# Heavy and light chain mutations in an Fv against a DUF3168 protein

The target is a DUF3168 domain-containing protein from Coriobacteriales, possibly just one domain of it: MISLVDAVAGVVKASGVRDVYVCAPSALLCSEPVVVRWRGFTRESRQPDEERGVAELEVLVVRDEDLDAARAASACERALRAASREDLNESLDGVRVLGVDTCPLERVCTDRSGRAVWRVRCLLTVAREM

The starting binder is an antibody Fv: VH: QVQLQESGPGLVKPSETLSLTCTVSGFSVNDYANHWVRQAPGKGLEWLGVIGADGSTDYNTPFTSRLTISVDTSKNQFSLKLSSVTAADTAVYYCAREAIFGPEHWGQGTLVTVSS VL: EIVLTQSPDFQSVTPKEKVTITCRASQSVGSYLHWYQQKPDQSPKLLIKHASILASGIPSRFSGSGSGTDFTLTINSLEAEDAATYYCQQDKFTEYTFGQGTKLEIK

Folding the sequences together gives this model.
């Protein structure tokens, strides 16, 4: 599943949004990061040779201005919707993406520093070899 | 199929503005990052800048005062303007689209010569 | 700015030999390092993406390795058509940079 995060981060980077990170900055913050991170996996079925489920990832977009955050989040969402399974699967080993869905864009909050935070949730239906 | 094609004048006079257009097909120009890269004769590749799907631009530092990259979504095109050109700006100019890992789809390139 | 320094600048090589080209980044780029091949009068062609992933349609004699600051492109058993200039490129940071290039010629 680590390679799924890299593949999704690659899709987000292909949109051209700036400052994409695979994991959240800790106490030292980039001023306007885009963070791609793992949320969880829900198993839907298991066969002797294959496991299927839904991997949930999120793209958090932080910008100083709300409109800038909304535009960057929209670009990320469009890139994720346009991503081909073939392109995603090209770099994966032992895992195959069967489908990609996005949830509606969310304005999450204004953080303690006054920055706008938006979110794109990405749901990947996957099959993993057992 | 993803295709990119550069177009514009092949000859530009010193001090004038170099203006190029990249026409894309097989994708919407505002769904991906799109780059300009150049190569002076006999030299290496030089990244000029990018326009992102969110409308943001980022330019290579030496060009920030002279370079503008813009998009026309109705024509599925993006463009480069480089002002105040000199002979040092003579190069083959490429447009390229970002893929999951870096620019993967390139135009054929167009030579621009800056000469009196 | 991230500077990518390739070695060697130029190499003349006998067919069927193994060729190794290195790329050193001035600071860590993780695995966000790609390799391109450019033949005379052609556009660059992506060979290796994300340090080690072979691009579609590229022969298996090409391979990439490395992470962080030190990267290697390997051509195992060089063919005549591999005479070209090779570039590394990083996209860890939004200001993309290319290495200066490595020209390979056939003896």
């Amino acid at each position: 599943m680590i390679s799924l995060v890299d593949a999704v981060a690659g899709v987000v980077k292909a949109s051209g949004v700036r400052d994409v990170y695979v994991c959240a900055p800790s106490a030292l913050l980039c001023s306007e990061p885009v963070v791609v991170r793992w949320r969880g996996f829900t198993r839907e079925s298991r066969q002797p040779d294959e496991e299927r489920g839904v991997a949930e990832l999120e793209v958090l977009v932080v910008r100083d201005e709300d409109l800038d955050a909304a535009r960057a989040a929209s670009a990320c969402e469009r890139a994720l919707r346009a991503a081909s399974r073939e392109d995603l699967n090209e770099s994966l080993d032992g895992v195959r993406v069967l489908g990609v869905d996005t949830c509606p864009l969310e304005r999450v909050c204004t953080d303690r520093s006054g920055r706008a935070v938006w979110r794109v949730r990405c749901l990947l239906t996957v099959a993993r070899e057992m | 199929q993803v295709q990119l094609q550069e177009s514009g004048p092949g000859l530009v006079k010193p001090s004038e503005t170099l203006s190029l257009t990249c026409t894309v097909s097989g994708f919407s120009v505002n769904d991906y990052a799109n780059h300009w890269v150049r190569q002076a004769p006999g030299k290496g590749l030089e990244w000029l800048g990018v326009i992102g799907a969110d409308g943001s631009t980022d330019y290579n530092t030496p060009f920030t005062s002279r370079l503008t990259i813009s998009v026309d979504t109705s024509k599925n095109q993006f463009s480069l303007k480089l002002s105040s050109v000199t002979a040092a700006d003579t190069a083959v100019y490429y447009c390229a689209r970002e893929a999951i890992f870096g620019p993967e789809h390139w135009g054929q390139g167009t030579l621009v010569t800056v000469s009196s | 700015e991230i500077v990518l320094t390739q070695s060697p600048d130029f190499q003349s090589v006998t067919p069927k030999e193994k060729v190794t080209i290195t790329c050193r980044a001035s600071q860590s780029v993780g695995s966000y390092l790609h390799w391109y091949q450019q033949k005379p009068d052609q556009s660059p062609k992506l060979l290796i993406k994300h340090a080690s992933i072979l691009a579609s349609g590229i022969p298996s004699r090409f391979s990439g390795s490395g992470s962080g600051t030190d990267f290697t492109l390997t051509i195992n058993s060089l063919e005549a058509e591999d005479a070209a200039t090779y570039y590394c490129q990083q996209d860890k940071f939004t200001e993309y940079t290319f290495g200066q290039g490595t020209k390979l010629e056939i003896k």

The site is mostly helical. One stretch of the target runs from G10 through A14 and S15 into a loop ending at R18, and another runs from R71 to S91, with I2 nearby. It mixes small and hydrophobic residues with charged ones such as K13, R78, D87 and E90.

Binder residues are always labeled heavy or light, and numbering is sequential along each chain, with no antibody scheme. All structures and binding effects here, however plausible, are computed and have not been measured.

## Heavy I100->H

With heavy I100->H, binding is expected to fall sharply relative to the starting design. The CDR-H3 isoleucine rests against target G10, V11, D87 and L88, whereas the histidine mutant cannot be placed reliably on the target. This patch is largely nonpolar, so it probably suits a branched hydrocarbon better than a flat, polar ring. The starting design remains the current lead.

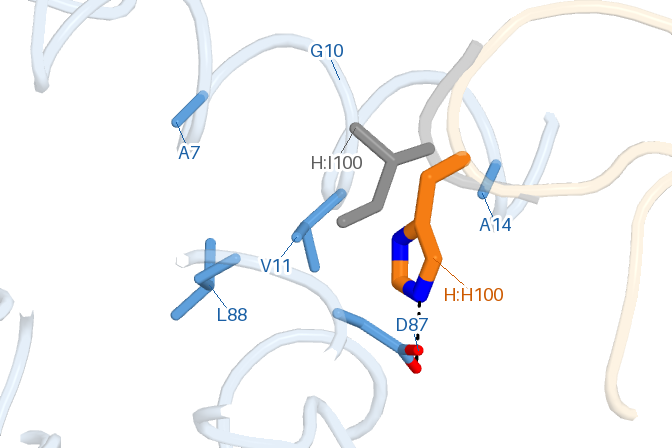
Heavy I100->H near target G10, V11, D87 and L88, with the old side chain in gray, the new one in orange and target residues in blue. Here and below, any dashes link polar atoms that lie close in one sampled model; the text follows the consensus of the predictions, so the two can differ.

## Heavy D31->N, A33->Y and S56->I with light S56->G

Together, these four mutations are predicted to strongly disfavor binding. In the current lead, heavy D31 forms a salt bridge with target R78, heavy A33 shares a backbone hydrogen bond with target A14, and heavy S56 grazes target G16. Light S56 makes a backbone hydrogen bond with target E90.

The mutant has no dependable binding geometry and is dropped. Tyrosine may be too large where the backbones meet, but no single mutation can be blamed.

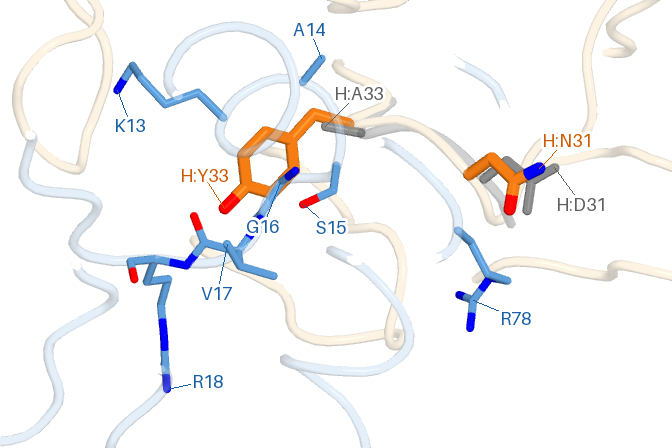
Heavy A33->Y and D31->N, overlaid on the earlier design's pose, near target A14, S15 and R78.

## Heavy G52->A

Set against the current lead, heavy G52->A comes out better in predicted binding. The CDR-H2 glycine only brushes target S15 and G16, while alanine settles against G16. Elsewhere, heavy F101 gains contact with target I2.

A target glycine leaves its backbone exposed, and a methyl group plausibly fills the space above it. Alanine may also stiffen the binder's loop. This mutant becomes the current lead.

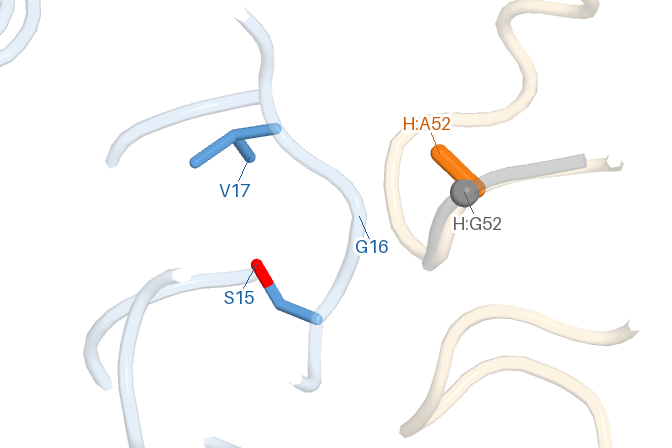
Heavy G52->A beside target S15, G16 and V17.

## Heavy D31->T and I100->Y

Once heavy D31->T and I100->Y are in place, the Fv is predicted to bind far more loosely. They replace the aspartate paired with target R78 and the isoleucine covering target G10, V11 and L88, and no trustworthy complex emerges. Threonine cannot form the salt bridge, and tyrosine may overfill the nonpolar patch. Either could matter, and neither is kept.

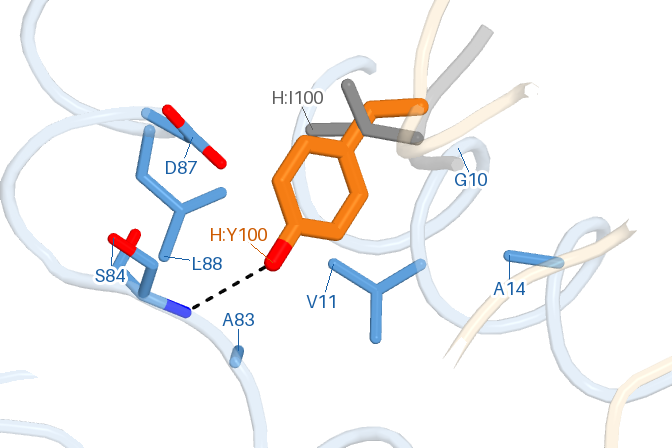
Heavy I100->Y among target G10, V11, D87 and L88.

## Heavy A53->P and I100->N

For heavy A53->P with I100->N, binding is expected to drop far below the current lead's. Heavy A53 lies against target S15 and A75 and makes backbone hydrogen bonds with target S15 and R78. Proline lacks a backbone NH and restricts loop shape, while asparagine brings a polar amide to the position facing target V11 and L88. Both explanations are inferences, since the mutant's placement is uncertain. The current lead stays.

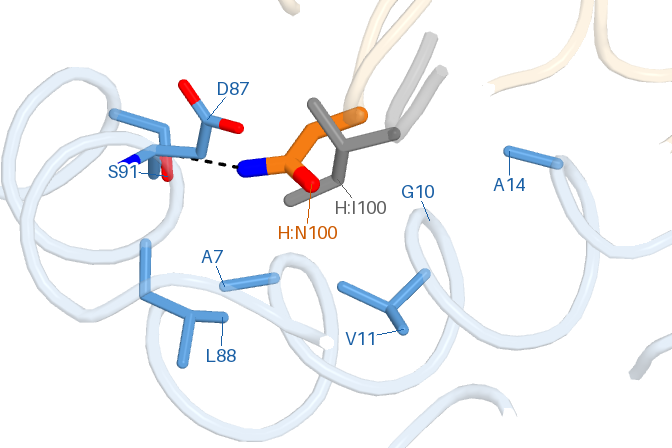
Heavy I100->N with target G10, V11, D87 and L88.

## Heavy Y32->L, A33->S and D54->W with light K49->E

In the prediction, this set weighs heavily against binding. Beforehand, heavy Y32 touches target A14, heavy A33 bonds to the backbone of target A14 and S15, and heavy D54 sits against target R71 and A72. Light K49, a framework residue, forms a salt bridge with target E90.

The new contacts cannot be read with confidence. Charge repulsion at target E90 and crowding by tryptophan are both reasonable suspects. None of the four carries forward.

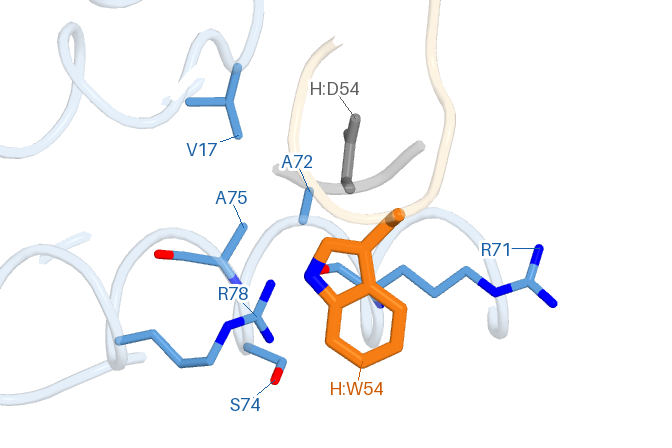
Heavy D54->W, superimposed on the earlier design's pose, near target R71, A72 and A75.

## Heavy A53->Y and A99->F

Compared with the current lead, heavy A53->Y plus A99->F is computed to bind far worse. Heavy A53 fits closely against target S15 and A75, while heavy A99 only skims target G10 and A14. No convincing bound arrangement results, so the pair is discarded. An aromatic ring at either position may hold the Fv too far from the helices.

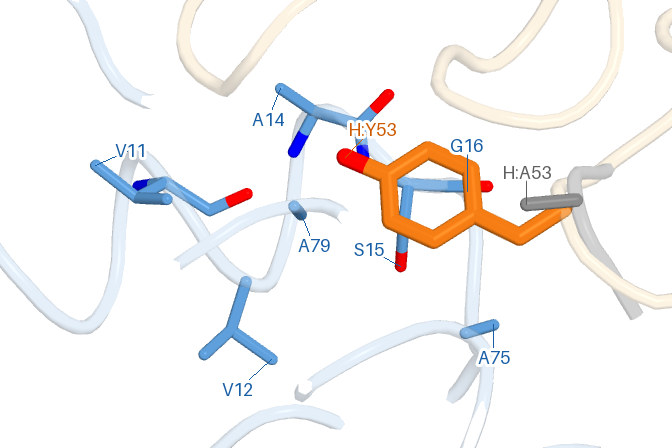
Heavy A53->Y, laid onto the earlier design's pose, near target S15, A75 and A79.

## Light D91->W

With light D91->W installed, the Fv is predicted to bind more loosely. The CDR-L3 position keeps its backbone hydrogen bond with target K13, and tryptophan adds packing on that lysine. Light K92 also gains a backbone hydrogen bond with target K13, and heavy F101 reaches target S91.

These gains do not explain the decline. Losing a negative charge near the lysine is one possible cost. The aspartate stays.

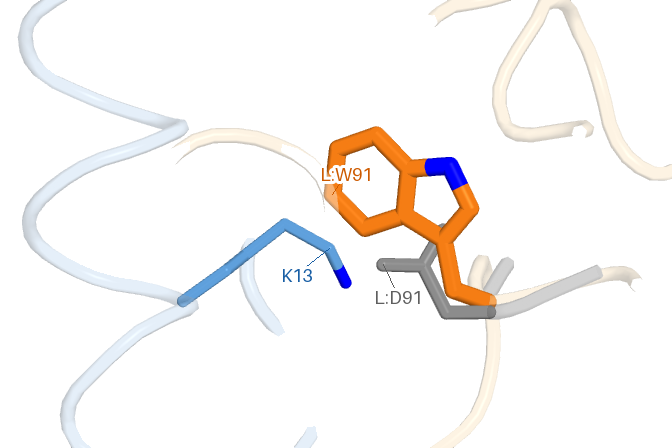
Light D91->W next to target K13.

## Heavy D58->E and I100->D

Binding is expected to decrease steeply with heavy D58->E and I100->D. In the current lead, heavy D58 lies against target R18 and forms a salt bridge with it, while heavy I100 covers target G10, V11 and L88. The mutant yields no reliable pose and is set aside.

Glutamate keeps the charge but changes the reach. Putting aspartate against a nonpolar patch looks costlier, although this pair does not separate the effects.

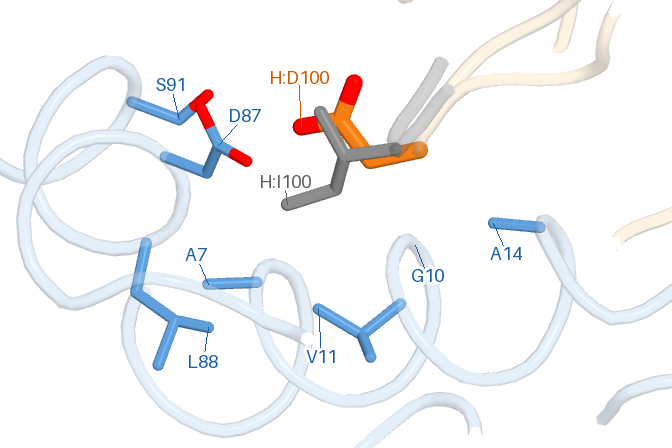
Heavy I100->D near target G10, V11, D87 and L88.

## Heavy E98->Y and A99->V

Within CDR-H3, heavy E98->Y and A99->V together favor predicted binding. Tyrosine contacts target A14, as glutamate did, and valine reaches target D87 where alanine made only glancing contact with target G10 and A14.

CDR-H1 contacts shift too. Heavy Y32 now meets target A79 and hydrogen bonds to its backbone, while heavy D31 loses its salt bridge with target R78 and rests on target A82. Added packing or removal of the glutamate's charge could account for the gain. This mutant is the new current lead.

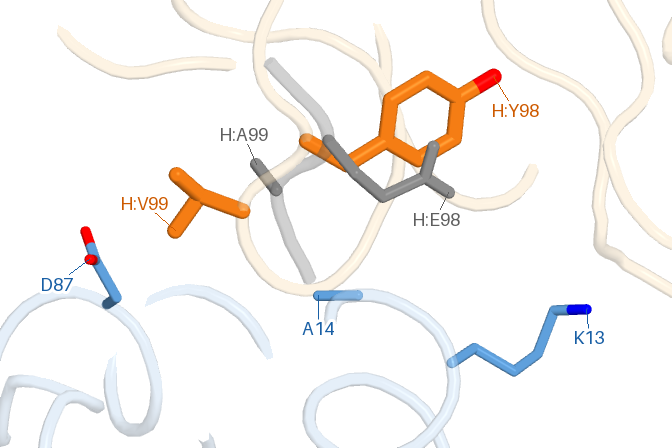
Heavy E98->Y and A99->V with target K13, A14 and D87.

## Heavy N30->W and D54->F

Next to the current lead, heavy N30->W with D54->F ranks far worse in predicted binding. Heavy N30 normally makes a backbone hydrogen bond with target R78, and heavy D54 contacts target R71 and A72. How the mutant would sit is unresolved. Large rings may fit this arginine-flanked surface less well than short polar side chains, and both original residues stay.

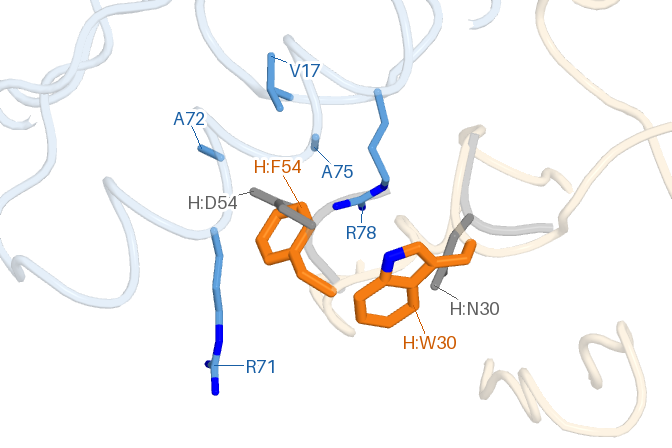
Heavy D54->F and N30->W, overlaid on the earlier design's pose, near target R71, A72 and R78.

## Heavy Y32->F, Y98->S, V99->A and E104->G

Once these four mutations are made, the Fv is predicted to bind more tightly. Heavy F32 gives up the tyrosine's hydrogen bonds to the backbone of target A79 and A83, but keeps its packing on target A14 and A79 and adds A82. Heavy S98 still touches target A14. Heavy A99 loses the valine's contact with target D87 and just grazes A14.

Heavy E104 had been close to the like-charged target E90, whereas glycine makes no lasting contact. Relief of that repulsion and a nonpolar ring among alanines are both plausible contributors, though neither is tested alone. All four pass into the current lead.

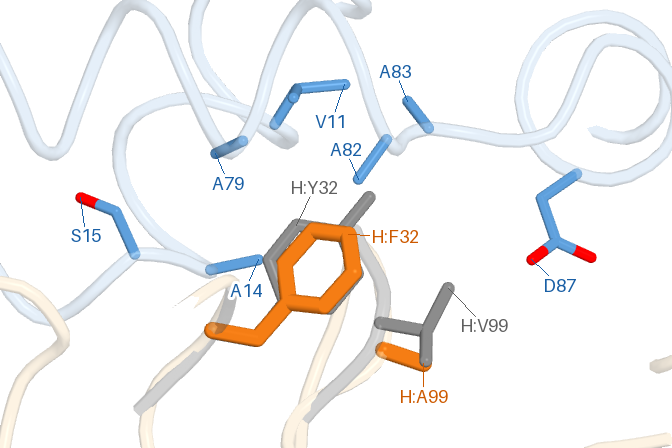
Heavy Y32->F and V99->A near target A14, A79, A82 and D87.

## Light S56->R

With light S56->R, binding is expected to stay about level with the current lead. The CDR-L2 serine hydrogen bonds to target E90 through backbone and side chain. Arginine instead lies against target E86 and forms salt bridges with target D87 and E90. The cost of desolvating and ordering a long side chain may cancel that attraction. Serine is retained.

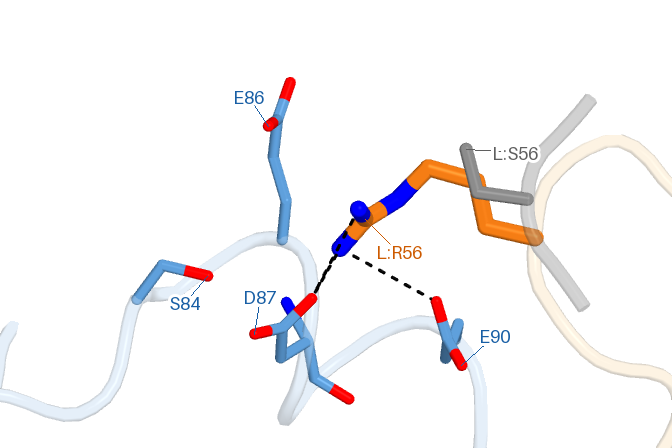
Light S56->R beside target E86, D87 and E90.

## Light K49->F and D91->N

As a pair, light K49->F and D91->N are predicted to disfavor binding. Phenylalanine trades the lysine's packing and salt bridge with target E90 for contact with target S91. Asparagine preserves the backbone hydrogen bond with target K13 but is neutral. The lost salt bridge is the more visible explanation, though both mutations remove a complementary charge. The current lead is unchanged.

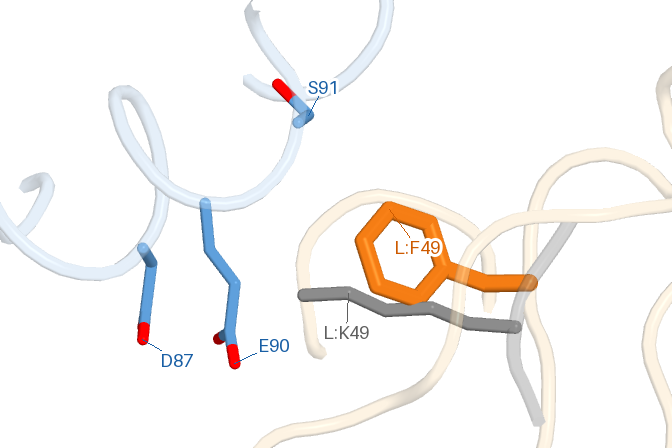
Light K49->F near target D87, E90 and S91.

## Light I53->T and F93->S

Against the current lead, light I53->T with F93->S is roughly equivalent in computed binding. Light I53 touches target S91, while threonine touches target I2, as light H50 now does too. Neither residue at light position 93 holds a steady target contact. The packing changes appear to balance out, and the mutations are not carried forward.

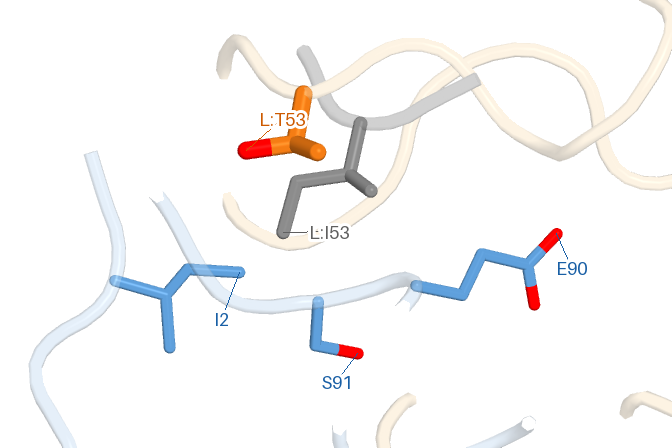
Light I53->T with target I2, E90 and S91.

## Light S56->Y

With light S56->Y in place, the Fv is predicted to bind much as before. Tyrosine retains the backbone hydrogen bond with target E90 and loses the one made by the serine side chain. Taken with the arginine mutant, this suggests a position with room for quite different residues. The current lead keeps serine.

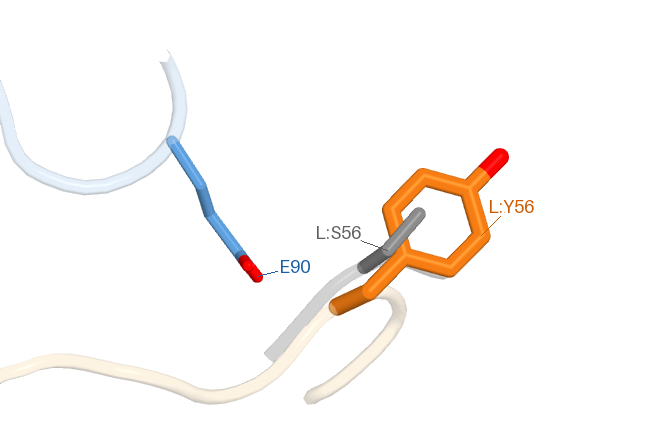
Light S56->Y beside target E90.

## The resulting Fv

The best design overall is the one produced by heavy Y32->F, Y98->S, V99->A and E104->G. Its net differences from the start are heavy Y32->F, G52->A, E98->S and E104->G. It is predicted to bind far better than the start, with a confidently modelled interface.

Its sequence is: VH: QVQLQESGPGLVKPSETLSLTCTVSGFSVNDFANHWVRQAPGKGLEWLGVIAADGSTDYNTPFTSRLTISVDTSKNQFSLKLSSVTAADTAVYYCARSAIFGPGHWGQGTLVTVSS VL: EIVLTQSPDFQSVTPKEKVTITCRASQSVGSYLHWYQQKPDQSPKLLIKHASILASGIPSRFSGSGSGTDFTLTINSLEAEDAATYYCQQDKFTEYTFGQGTKLEIK

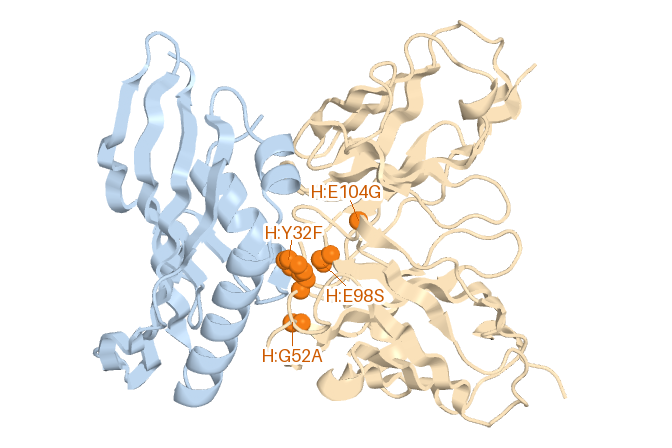
The whole final complex, with the target in pale blue, the binder in pale orange and the side chains that differ from the start as orange spheres.

## What this target wants from a binder

The predictions favor a branched hydrophobic residue, heavy I100, over target G10, V11 and L88. Histidine alone is very costly there, and combinations containing tyrosine, asparagine or aspartate also fare badly. The favored design adds aromatic packing, with heavy F32 on target A14, A79 and A82, and heavy F101 on target I2 and G10.

Around target A14 to G16, the predictions favor small residues. Heavy A33 and A53 make backbone hydrogen bonds, and alanine beats glycine at heavy position 52. Bulky replacements at heavy positions 30, 33, 53 and 54 look risky, though all were tried only in combinations.

Among the charged positions, the models favor keeping light K49 with target E90, light D91 near target K13 and heavy D58 with target R18. An acid at heavy position 104, close to target E90, is probably best avoided. Light positions 53, 56 and 93 tolerate some variation, but with no predicted gain in binding.